Mutating a minibinder against a putative ribonucleotide reductase

The target is a putative ribonucleotide reductase from Carnobacteriaceae.

Target sequence: MANKINIIYISLNGNTKYFVECLSEYIEATKDIVVELLNIKDLKGETFPVDEPFVSFLPTYLNGGNGIHTGDKEVLTTRLGDFIVSNANFKFCYGIVGSGNRNFNNQFCLSAKQYAERFGFPLIDVFELRGTQSDVERIANLIINHHEEFLNEL

Starting binder sequence: QKGFKLKISIKELKRMSAKELRELIRRVPGSKIIVQDINDGLDKEDLIELLRQISEKSTEENVELIVN

Predicted structure:
């Protein structure tokens, strides 16, 4: 049974921060699990080895493209990918949760899909904007399950 | 291509308001793809960094944009 969940995320406009804080409160209130939150923006580009399982949250900021062809370039949030690459941290990341705005159609959560493809971990789930309580409860269960599966495969 | 080249210093960008920075970003073709409206939640550091990342060329001192 997992006693600790590490969430390593990036938040710019506060939507992802709001969601993971709600998620942390839900998990800690309903499970016997401690949640640790780390916003990569607070690191100012610094990296360090994590050496423990973690899940990441990535909002969608892209320049260009239409989600079908090339040109969908990640902007502003590339520091999360840099952190995951650094110190072989990708070995401890068991998945990613994407967020975005469905008004962007094919580009919805596209950067999170790009990370899943790049690093070989699953896109666990998605939500819009800052999420709903239903999103919090659903994603909490998914994260706990993926964490347990990751621990069993070690 | 409908646009012209604009060279602007980082010092000048730092003196601009967040509103002015967002208006400048909207004038750059192809800069509309974000999770939310750029009017909401991004601070000036983020807005300036976005301008650097969507620019034709950036240095420590200047940004060169194509704007409408």
């Amino acid at each position: 049974m997992a006693n600790k969940i590490n969430i390593i995320y990036i938040s710019l406009n506060g939507n992802t921060k709001y969601f993971v804080e709600c998620l942390s409160e839900y998990i800690e209130a309903t499970k016997d699990i401690v949640v640790e939150l780390l916003n990569i923006k607070d690191l100012k580009g610094e990296t360090f080895p994590v050496d423990e399982p973690f899940v990441s949250f990535l909002p969608t900021y892209l320049n260009g493209g239409n989600g079908i062809h090339t040109g969908d370039k990640e902007v502003l949030t590339t520091r999360l990918g840099d952190f995951i690459v650094s110190n072989a941290n990708f070995k401890f990341c068991y998945g990613i949760v994407g967020s975005g705005n469905r008004n962007f159609n094919n580009q919805f959560c596209l950067s999170a899909k790009q990370y899943a493809e790049r690093f070989g971990f699953p896109l666990i789930d998605v939500f819009e904007l800052r999420g709903t309580q239903s999103d919090v409860e659903r994603i909490a269960n998914l994260i706990i399950n993926h964490h347990e599966e990751f621990l069993n495969e070690l | 291509q409908k646009g012209f080249k604009l060279k602007i210093s980082i010092k000048e960008l730092k003196r601009m308001s967040a509103k002015e920075l967002r208006e400048l970003i909207r004038r750059v073709p192809g800069s509309k793809i974000i999770v939310q409206d750029i009017n909401d939640g991004l601070d000036k550091e983020d807005l300036i960094e976005l301008l650097r990342q969507i620019s034709e060329k950036s240095t420590e001192e200047n940004v060169e944009l194509i704007v409408n």

All structures and binding outcomes here are computed predictions, not measurements.

1. Q: What do S31T and I38G do to the starting binder? A: Predicted affinity rises, and this design becomes the parent sequence. Binder residue 31 still only grazes target Asn63, while Gly38 now brushes target Asn15 and Leu129. Binder Gln36 leaves target Asn13, Asn15 and Leu129 to pack against Thr60 and Gly100, pairing backbones with Thr60. Glycine's flexibility may let the loop settle differently, though neither mutation is tested alone.

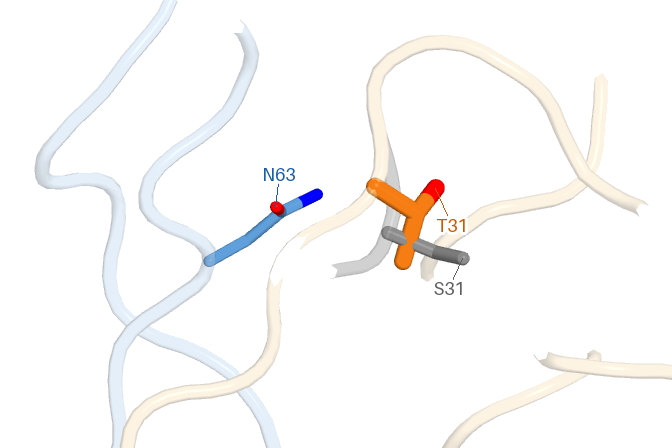
S31T beside target Asn63, with the old binder overlaid on the new pose, the old side chain gray, the new orange and the target blue. Only one of the repeated predictions is pictured each time, with dashes for its possible hydrogen bonds; the text counts only contacts that most of the models share.

2. Q: How does the parent sequence respond to K32N and K57M? A: The design outperforms it in silico, and both mutations are kept. Binder Asn32 retains the backbone hydrogen bonds to target Asn63 and Gly64 and adds packing against Gly64. In binder helix 3, Lys57 has no lasting contact, whereas Met57 rests against target Asn63 and Val75. A flexible nonpolar chain plausibly suits that valine better than a charged one.

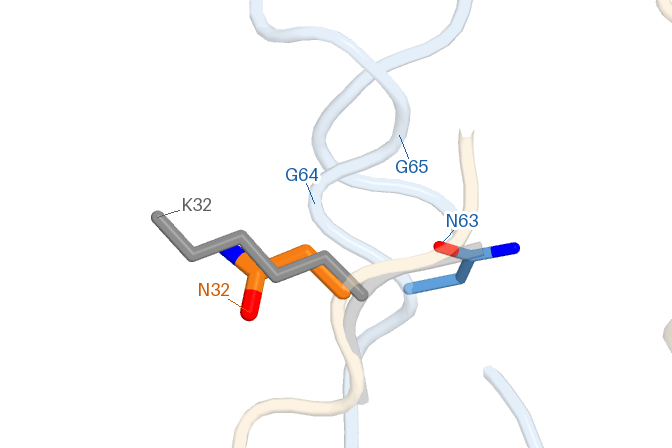
K32N with target Asn63, Gly64 and Gly65.

3. Q: What follows from I34L and Q36T? A: Predicted affinity falls sharply, so neither is kept. In the parent sequence, Gln36 hydrogen-bonds to the target backbone at Asn101, Gln107 and Cys109. Threonine still pairs backbones with target Thr60 but loses those side-chain bonds, probably because it is too short. Binder residue 34 exchanges packing against target Leu62 for Gln107.

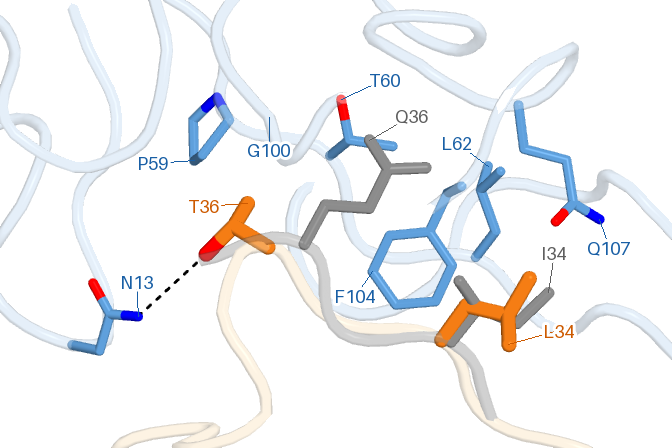
Q36T and I34L among target Thr60, Leu62, Gly100, Phe104 and Gln107.

4. Q: Are G3S, V35M and N39G expected to help or hurt? A: They are expected to help, and all three join the parent sequence. Binder residue 3 stays out of contact, residue 35 still lies against target Tyr61, and residue 39 still skims target Asn13. The gains are nearby: binder Asp37 packs against target Asn15, and the backbones of binder Gly38 and Gly41 bond to target Tyr61 and Asn13, respectively. Another glycine may let the loop fit more closely, although binder Leu42 loses target Leu76.

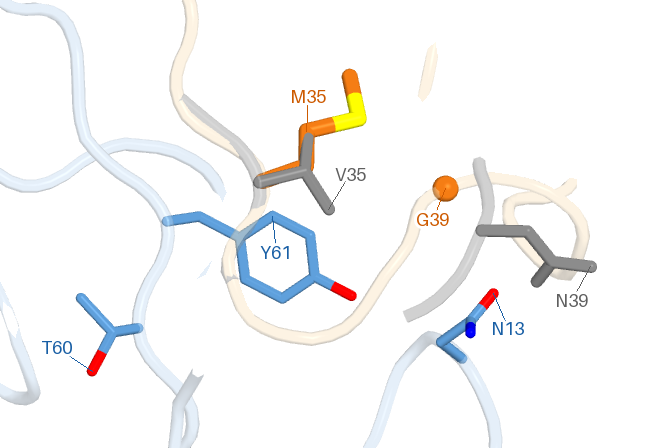
V35M and N39G with target Asn13, Thr60 and Tyr61.

5. Q: How does a design with N32E and G38I fare? A: It underperforms badly in silico. Binder Glu32 loses hold of target Asn63 and Gly64, and Ile38 packs against target Tyr61 where glycine makes a backbone hydrogen bond. The pose shifts, and binder Ile34 loses its backbone pairing with target Leu62. The new packing apparently cannot compensate for these bonds.

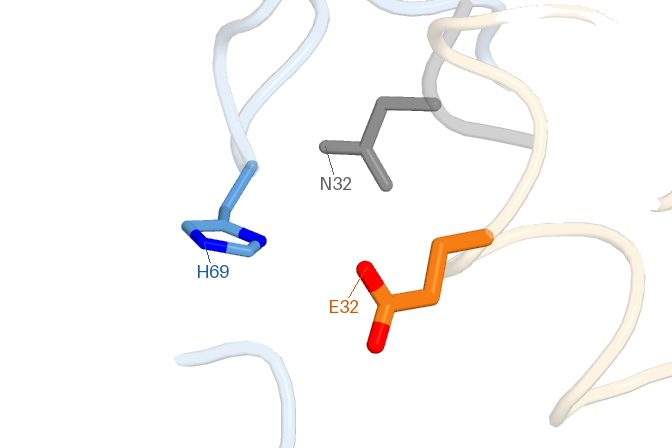
N32E near target His69, with the old binder overlaid on the new pose.

6. Q: What happens with Q36R and E60R? A: Predicted affinity drops steeply. Binder Arg36 lies against target Tyr61, giving up all of glutamine's hydrogen bonds. Binder Arg60 loses glutamate's bond to target Asn66 and merely brushes Asn63. Arginine may be too long for the site that Gln36 occupies.

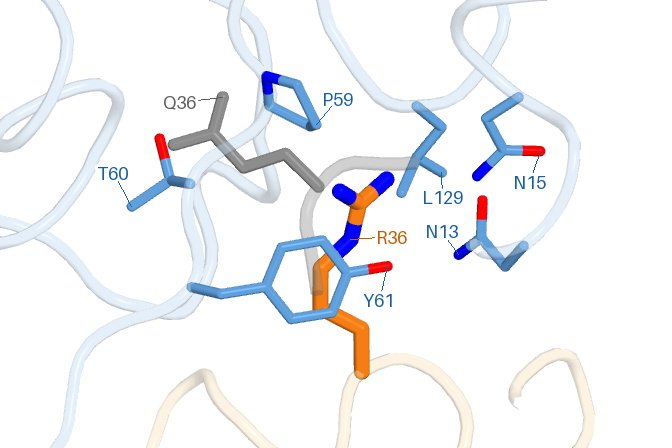
Q36R near target Pro59, Thr60 and Tyr61, with the old binder overlaid on the new pose.

7. Q: What is the effect of N32Y with L50I? A: The pair is expected to hurt greatly. Binder Tyr32 keeps the backbone bond to target Gly64 but not to Asn63. In binder helix 3, Leu50 spans target Val75 and Leu76, while isoleucine reaches only Leu76. The two are equally large, so shape may matter at this nonpolar patch.

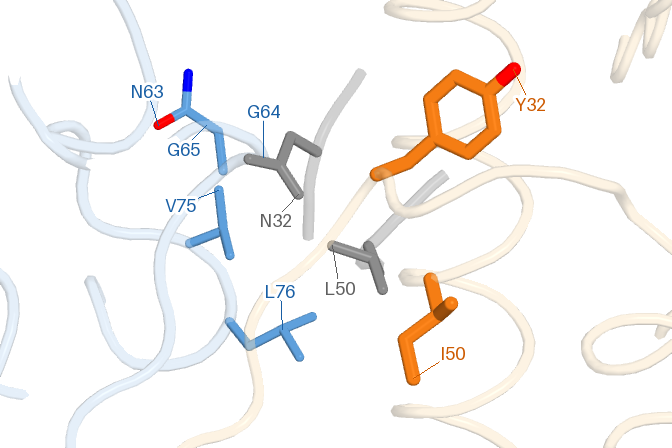
N32Y and L50I with target Asn63, Gly64, Val75 and Leu76.

8. Q: How do M35F and L50M compare with the parent sequence? A: They underperform it by a wide margin in silico. Binder Phe35 still meets target Tyr61, but Met50 loses target Val75, and binder Asn32 loses its backbone bond to target Asn63. Keeping both mutated positions hydrophobic is evidently not enough.

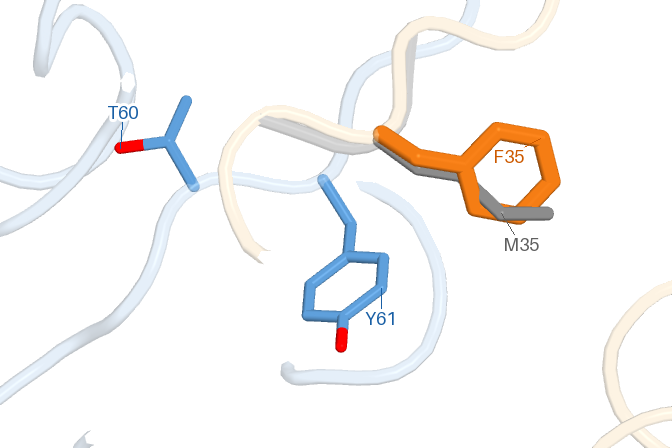
M35F beside target Thr60 and Tyr61.

9. Q: Where do I34Q and Q36F take predicted affinity? A: It falls far. In binder strand 2, polar Gln34 stays paired with the backbone of target Leu62 but stops packing against that residue. Binder Phe36 spreads over target Pro59, Tyr61, Leu129 and nearby residues, yet its ring cannot make glutamine's side-chain hydrogen bonds, a likely cost.

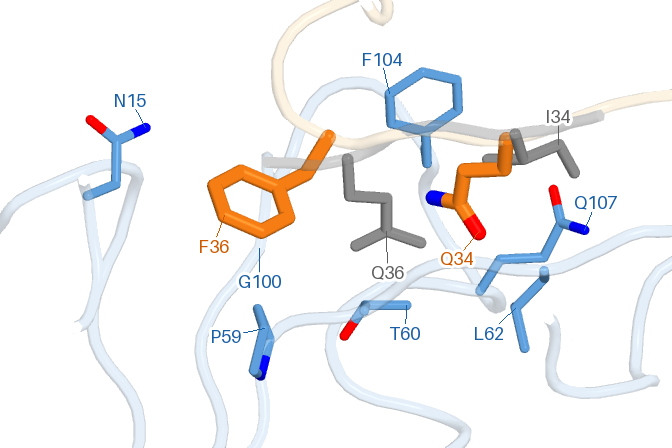
Q36F and I34Q among target Pro59, Thr60, Leu62, Gly100 and Phe104.

10. Q: What comes of N32S and L42F? A: The design strongly underperforms in silico. Binder Ser32 bonds to the backbone of target Gly65 in place of Asn63 and Gly64. Binder Phe42 keeps target Leu12 and Tyr61 and adds Asn13, while binder Asp37 loses its side-chain bond to target Asn15. The larger ring may crowd the loop.

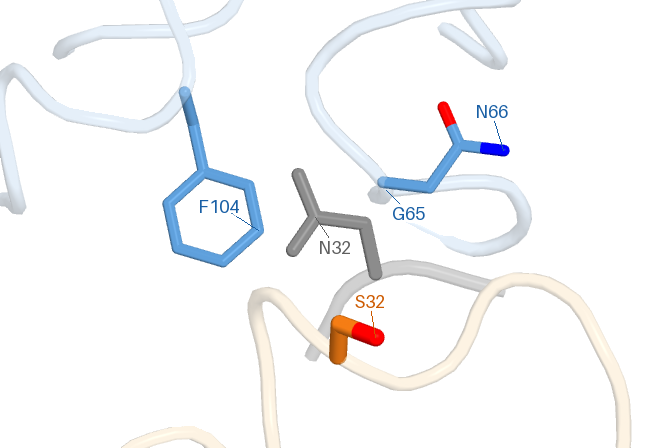
N32S with target Gly65, Asn66 and Phe104, with the old binder overlaid on the new pose.

11. Q: How do K7R, Q36D and E60D affect the binder? A: They are expected to hurt severely. Binder residue 7 remains out of contact. Binder Asp36 turns to target Asn15, losing the Thr60 pairing and glutamine's side-chain bonds, and binder Asp60 no longer reaches target Asn66. Both aspartates may be too short, and a carboxylate lacks the amide hydrogens that glutamine can donate.

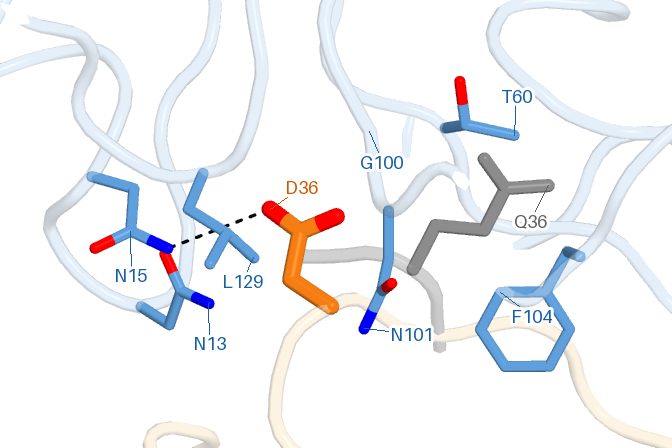
Q36D among target Asn15, Thr60, Gly100, Asn101 and Leu129.

12. Q: What do D37N and L50I bring? A: Predicted affinity falls a long way. Binder Asn37 gains a bond to the backbone of target Thr60 but gives up aspartate's contacts with Asn15 and Pro59. Binder Ile50 again misses target Val75, and Gln53 loses its bond to the backbone of target Leu76. Either conservative mutation could be responsible.

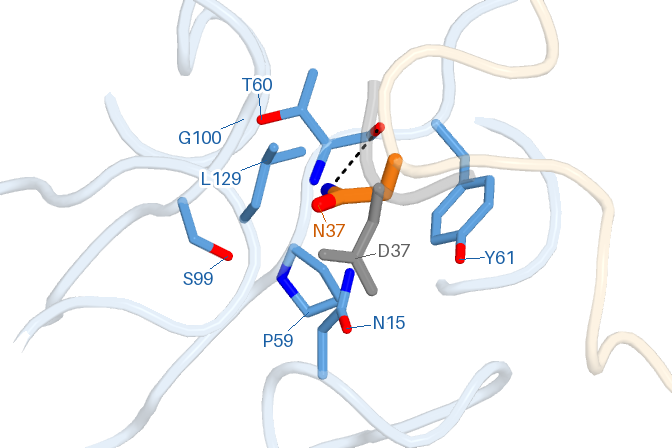
D37N with target Asn15, Pro59, Thr60 and Tyr61.

13. Q: How does the design carrying I33W and G39Y perform? A: It underperforms heavily in silico. Binder Ile33 sits against target Asn63, whereas tryptophan only skims Asn66, Gly67, Phe104 and Gln107. Neighbouring binder Asn32 loses its backbone bonds, suggesting that the bulky ring displaces this segment. Binder Tyr39, like glycine, hardly meets target Asn13.

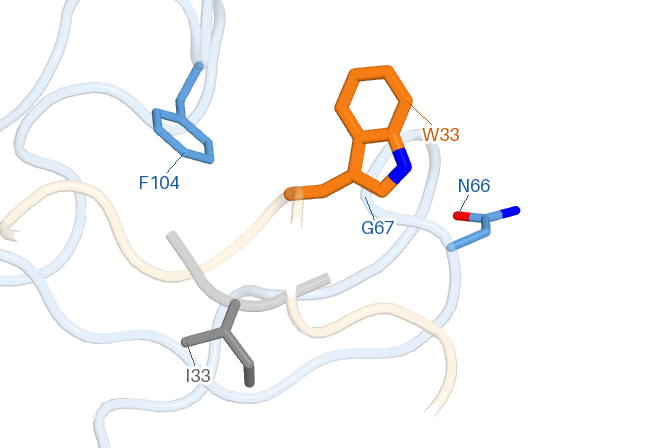
I33W near target Asn66, Gly67 and Phe104, with the old binder overlaid on the new pose.

14. Q: Are L42I and L50F expected to help or hurt? A: They are expected to hurt a great deal. Binder Ile42 keeps target Tyr61 but loses Leu12, and binder Gly41 loses its backbone bond to target Asn13. Branching nearer the backbone may fit this loop poorly. Binder Phe50 still covers target Val75 and Leu76, so the contacts show no cost there.

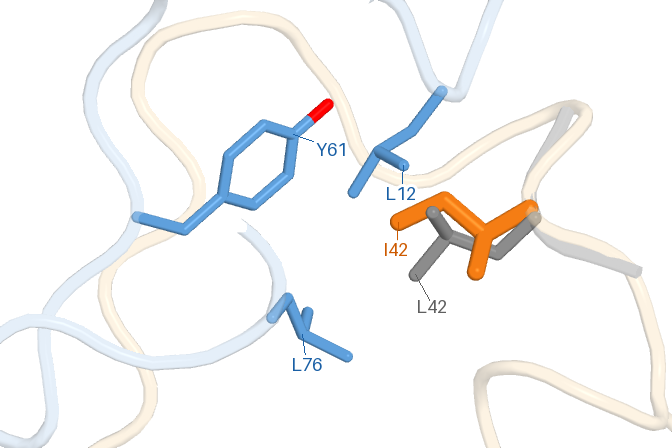
L42I with target Leu12, Tyr61 and Leu76.

15. Q: What results from L42M and L50E? A: Predicted affinity falls markedly. Binder Met42 holds target Leu12 but loses Tyr61. Binder Glu50 leaves target Val75 and scarcely reaches Leu76. Burying a charge against nonpolar side chains is costly, which probably contributes.

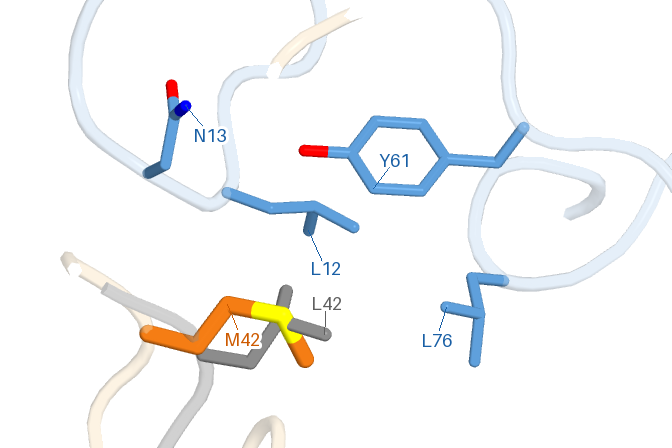
L42M with target Leu12, Asn13, Tyr61 and Leu76.

16. Q: What do N32L and G39T change? A: The design falls far behind the parent sequence in silico. Binder Leu32 packs along target Leu62, Asn63 and Gly64 but loses the backbone bond to Asn63. Binder Thr39 makes no lasting contact, and Gln36 loses its bonds to target Thr60 and Asn101. Glycine at 39 may matter through the loop shape it permits.

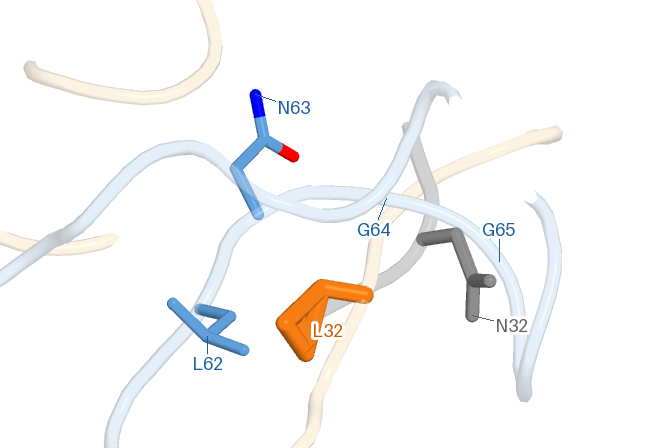
N32L beside target Leu62, Asn63, Gly64 and Gly65.

17. Q: How does the binder fare with Q36W and G39Q? A: Its predicted affinity drops substantially. Binder Trp36 covers a broad target surface, including Tyr61, Phe104 and Leu129, and bonds to the Thr60 backbone, but loses the bonds to Asn101, Gln107 and Cys109. Binder Asp37 loses its backbone bonds to target Asn13 and Asn15, and binder Gln39 finds no steady partner. Wider packing seems a poor substitute for well-placed hydrogen bonds.

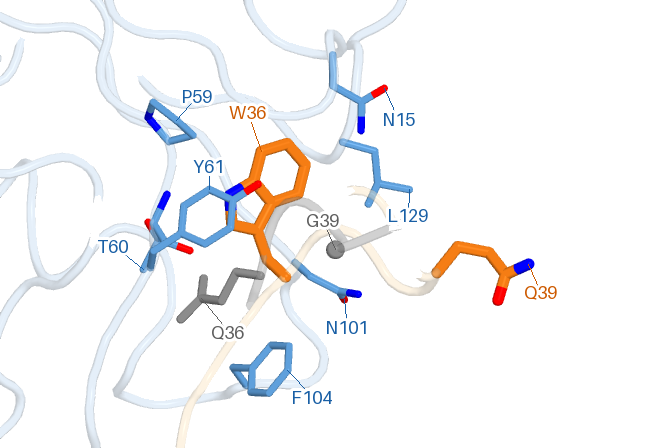
Q36W and G39Q with target Asn15, Thr60, Tyr61, Phe104 and Leu129.

18. Q: What is the outcome of I33A and E60H? A: Together they are expected to hurt badly. Binder Ala33 meets target Phe104 instead of Asn63, and binder Asn32 loses its backbone bonds, as it does beside tryptophan. Isoleucine's intermediate size may keep this stretch aligned. Binder His60 also loses the bond to target Asn66.

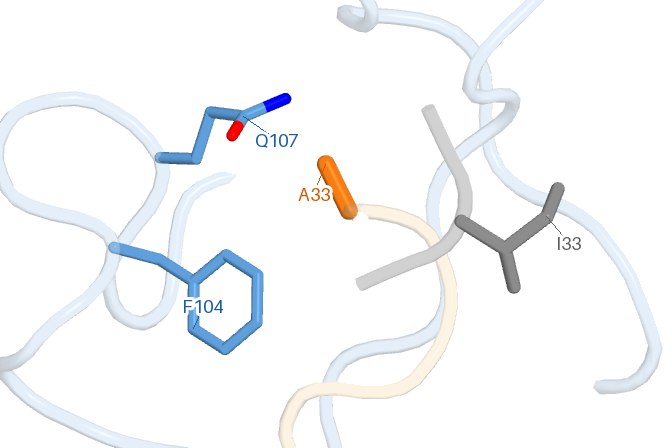
I33A near target Phe104 and Gln107, with the old binder overlaid on the new pose.

19. Q: What happens with N32L, D37V and M57S? A: The design greatly underperforms in silico. Binder Leu32 preserves asparagine's contacts here. Binder Val37 keeps its backbone bonds and adds packing against target Ser99 and Gly100, but its side chain cannot bond to Asn15. Binder Ser57 loses all of methionine's packing against target Asn63, Lys73 and Val75. The losses at 37 and 57 are the likelier causes.

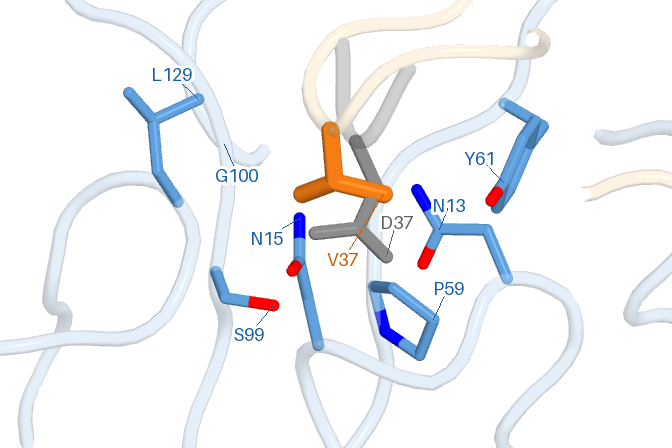
D37V among target Asn13, Asn15, Pro59, Tyr61, Ser99 and Gly100.

The best overall is design 4, which carries G3S, S31T, K32N, V35M, I38G, N39G and K57M. It far outperforms the starting binder in silico, and its interface is predicted with confidence.

Final sequence: QKSFKLKISIKELKRMSAKELRELIRRVPGTNIIMQDGGDGLDKEDLIELLRQISEMSTEENVELIVN

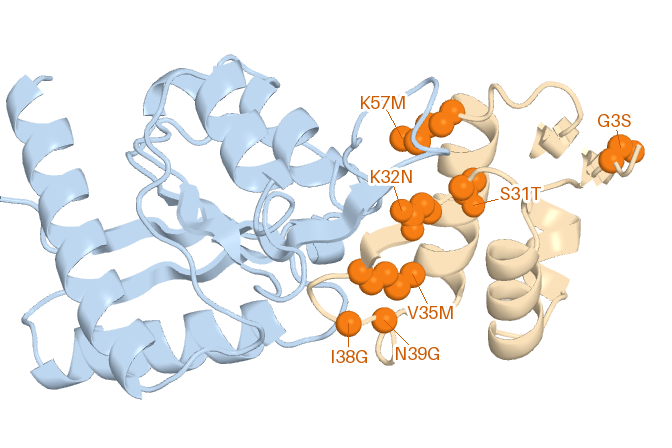
The final complex, with the target pale blue, the binder pale orange and side chains that differ from the start as orange spheres.

Because mutations always come in groups, the preferences at single positions are inferences. The predictions favor a binder whose backbone at 30, 32, 34 and 36 pairs with target Asn66, Gly64, Leu62 and Thr60, respectively. Along that stretch they favor Asn32, medium-sized nonpolar side chains at 33 to 35, and especially Gln36, whose amide reaches the target backbone. Binder Asp37 bonds to target Asn15, and glycines at 38 and 39 appear to let the loop fit.

Further along, the predictions favor binder Leu42 across target Leu12 and Tyr61, and binder Leu50, Gln53 and Met57 around target Val75. Acidic side chains complete the interface: binder Asp43 and Asp46 pair with target Lys41, Glu45 with target Arg79, and Glu60 with target Asn66. The predictions disfavor replacing Gln36, filling in the loop glycines, greatly resizing residue 33, or exchanging either interface leucine, even for another hydrophobic residue.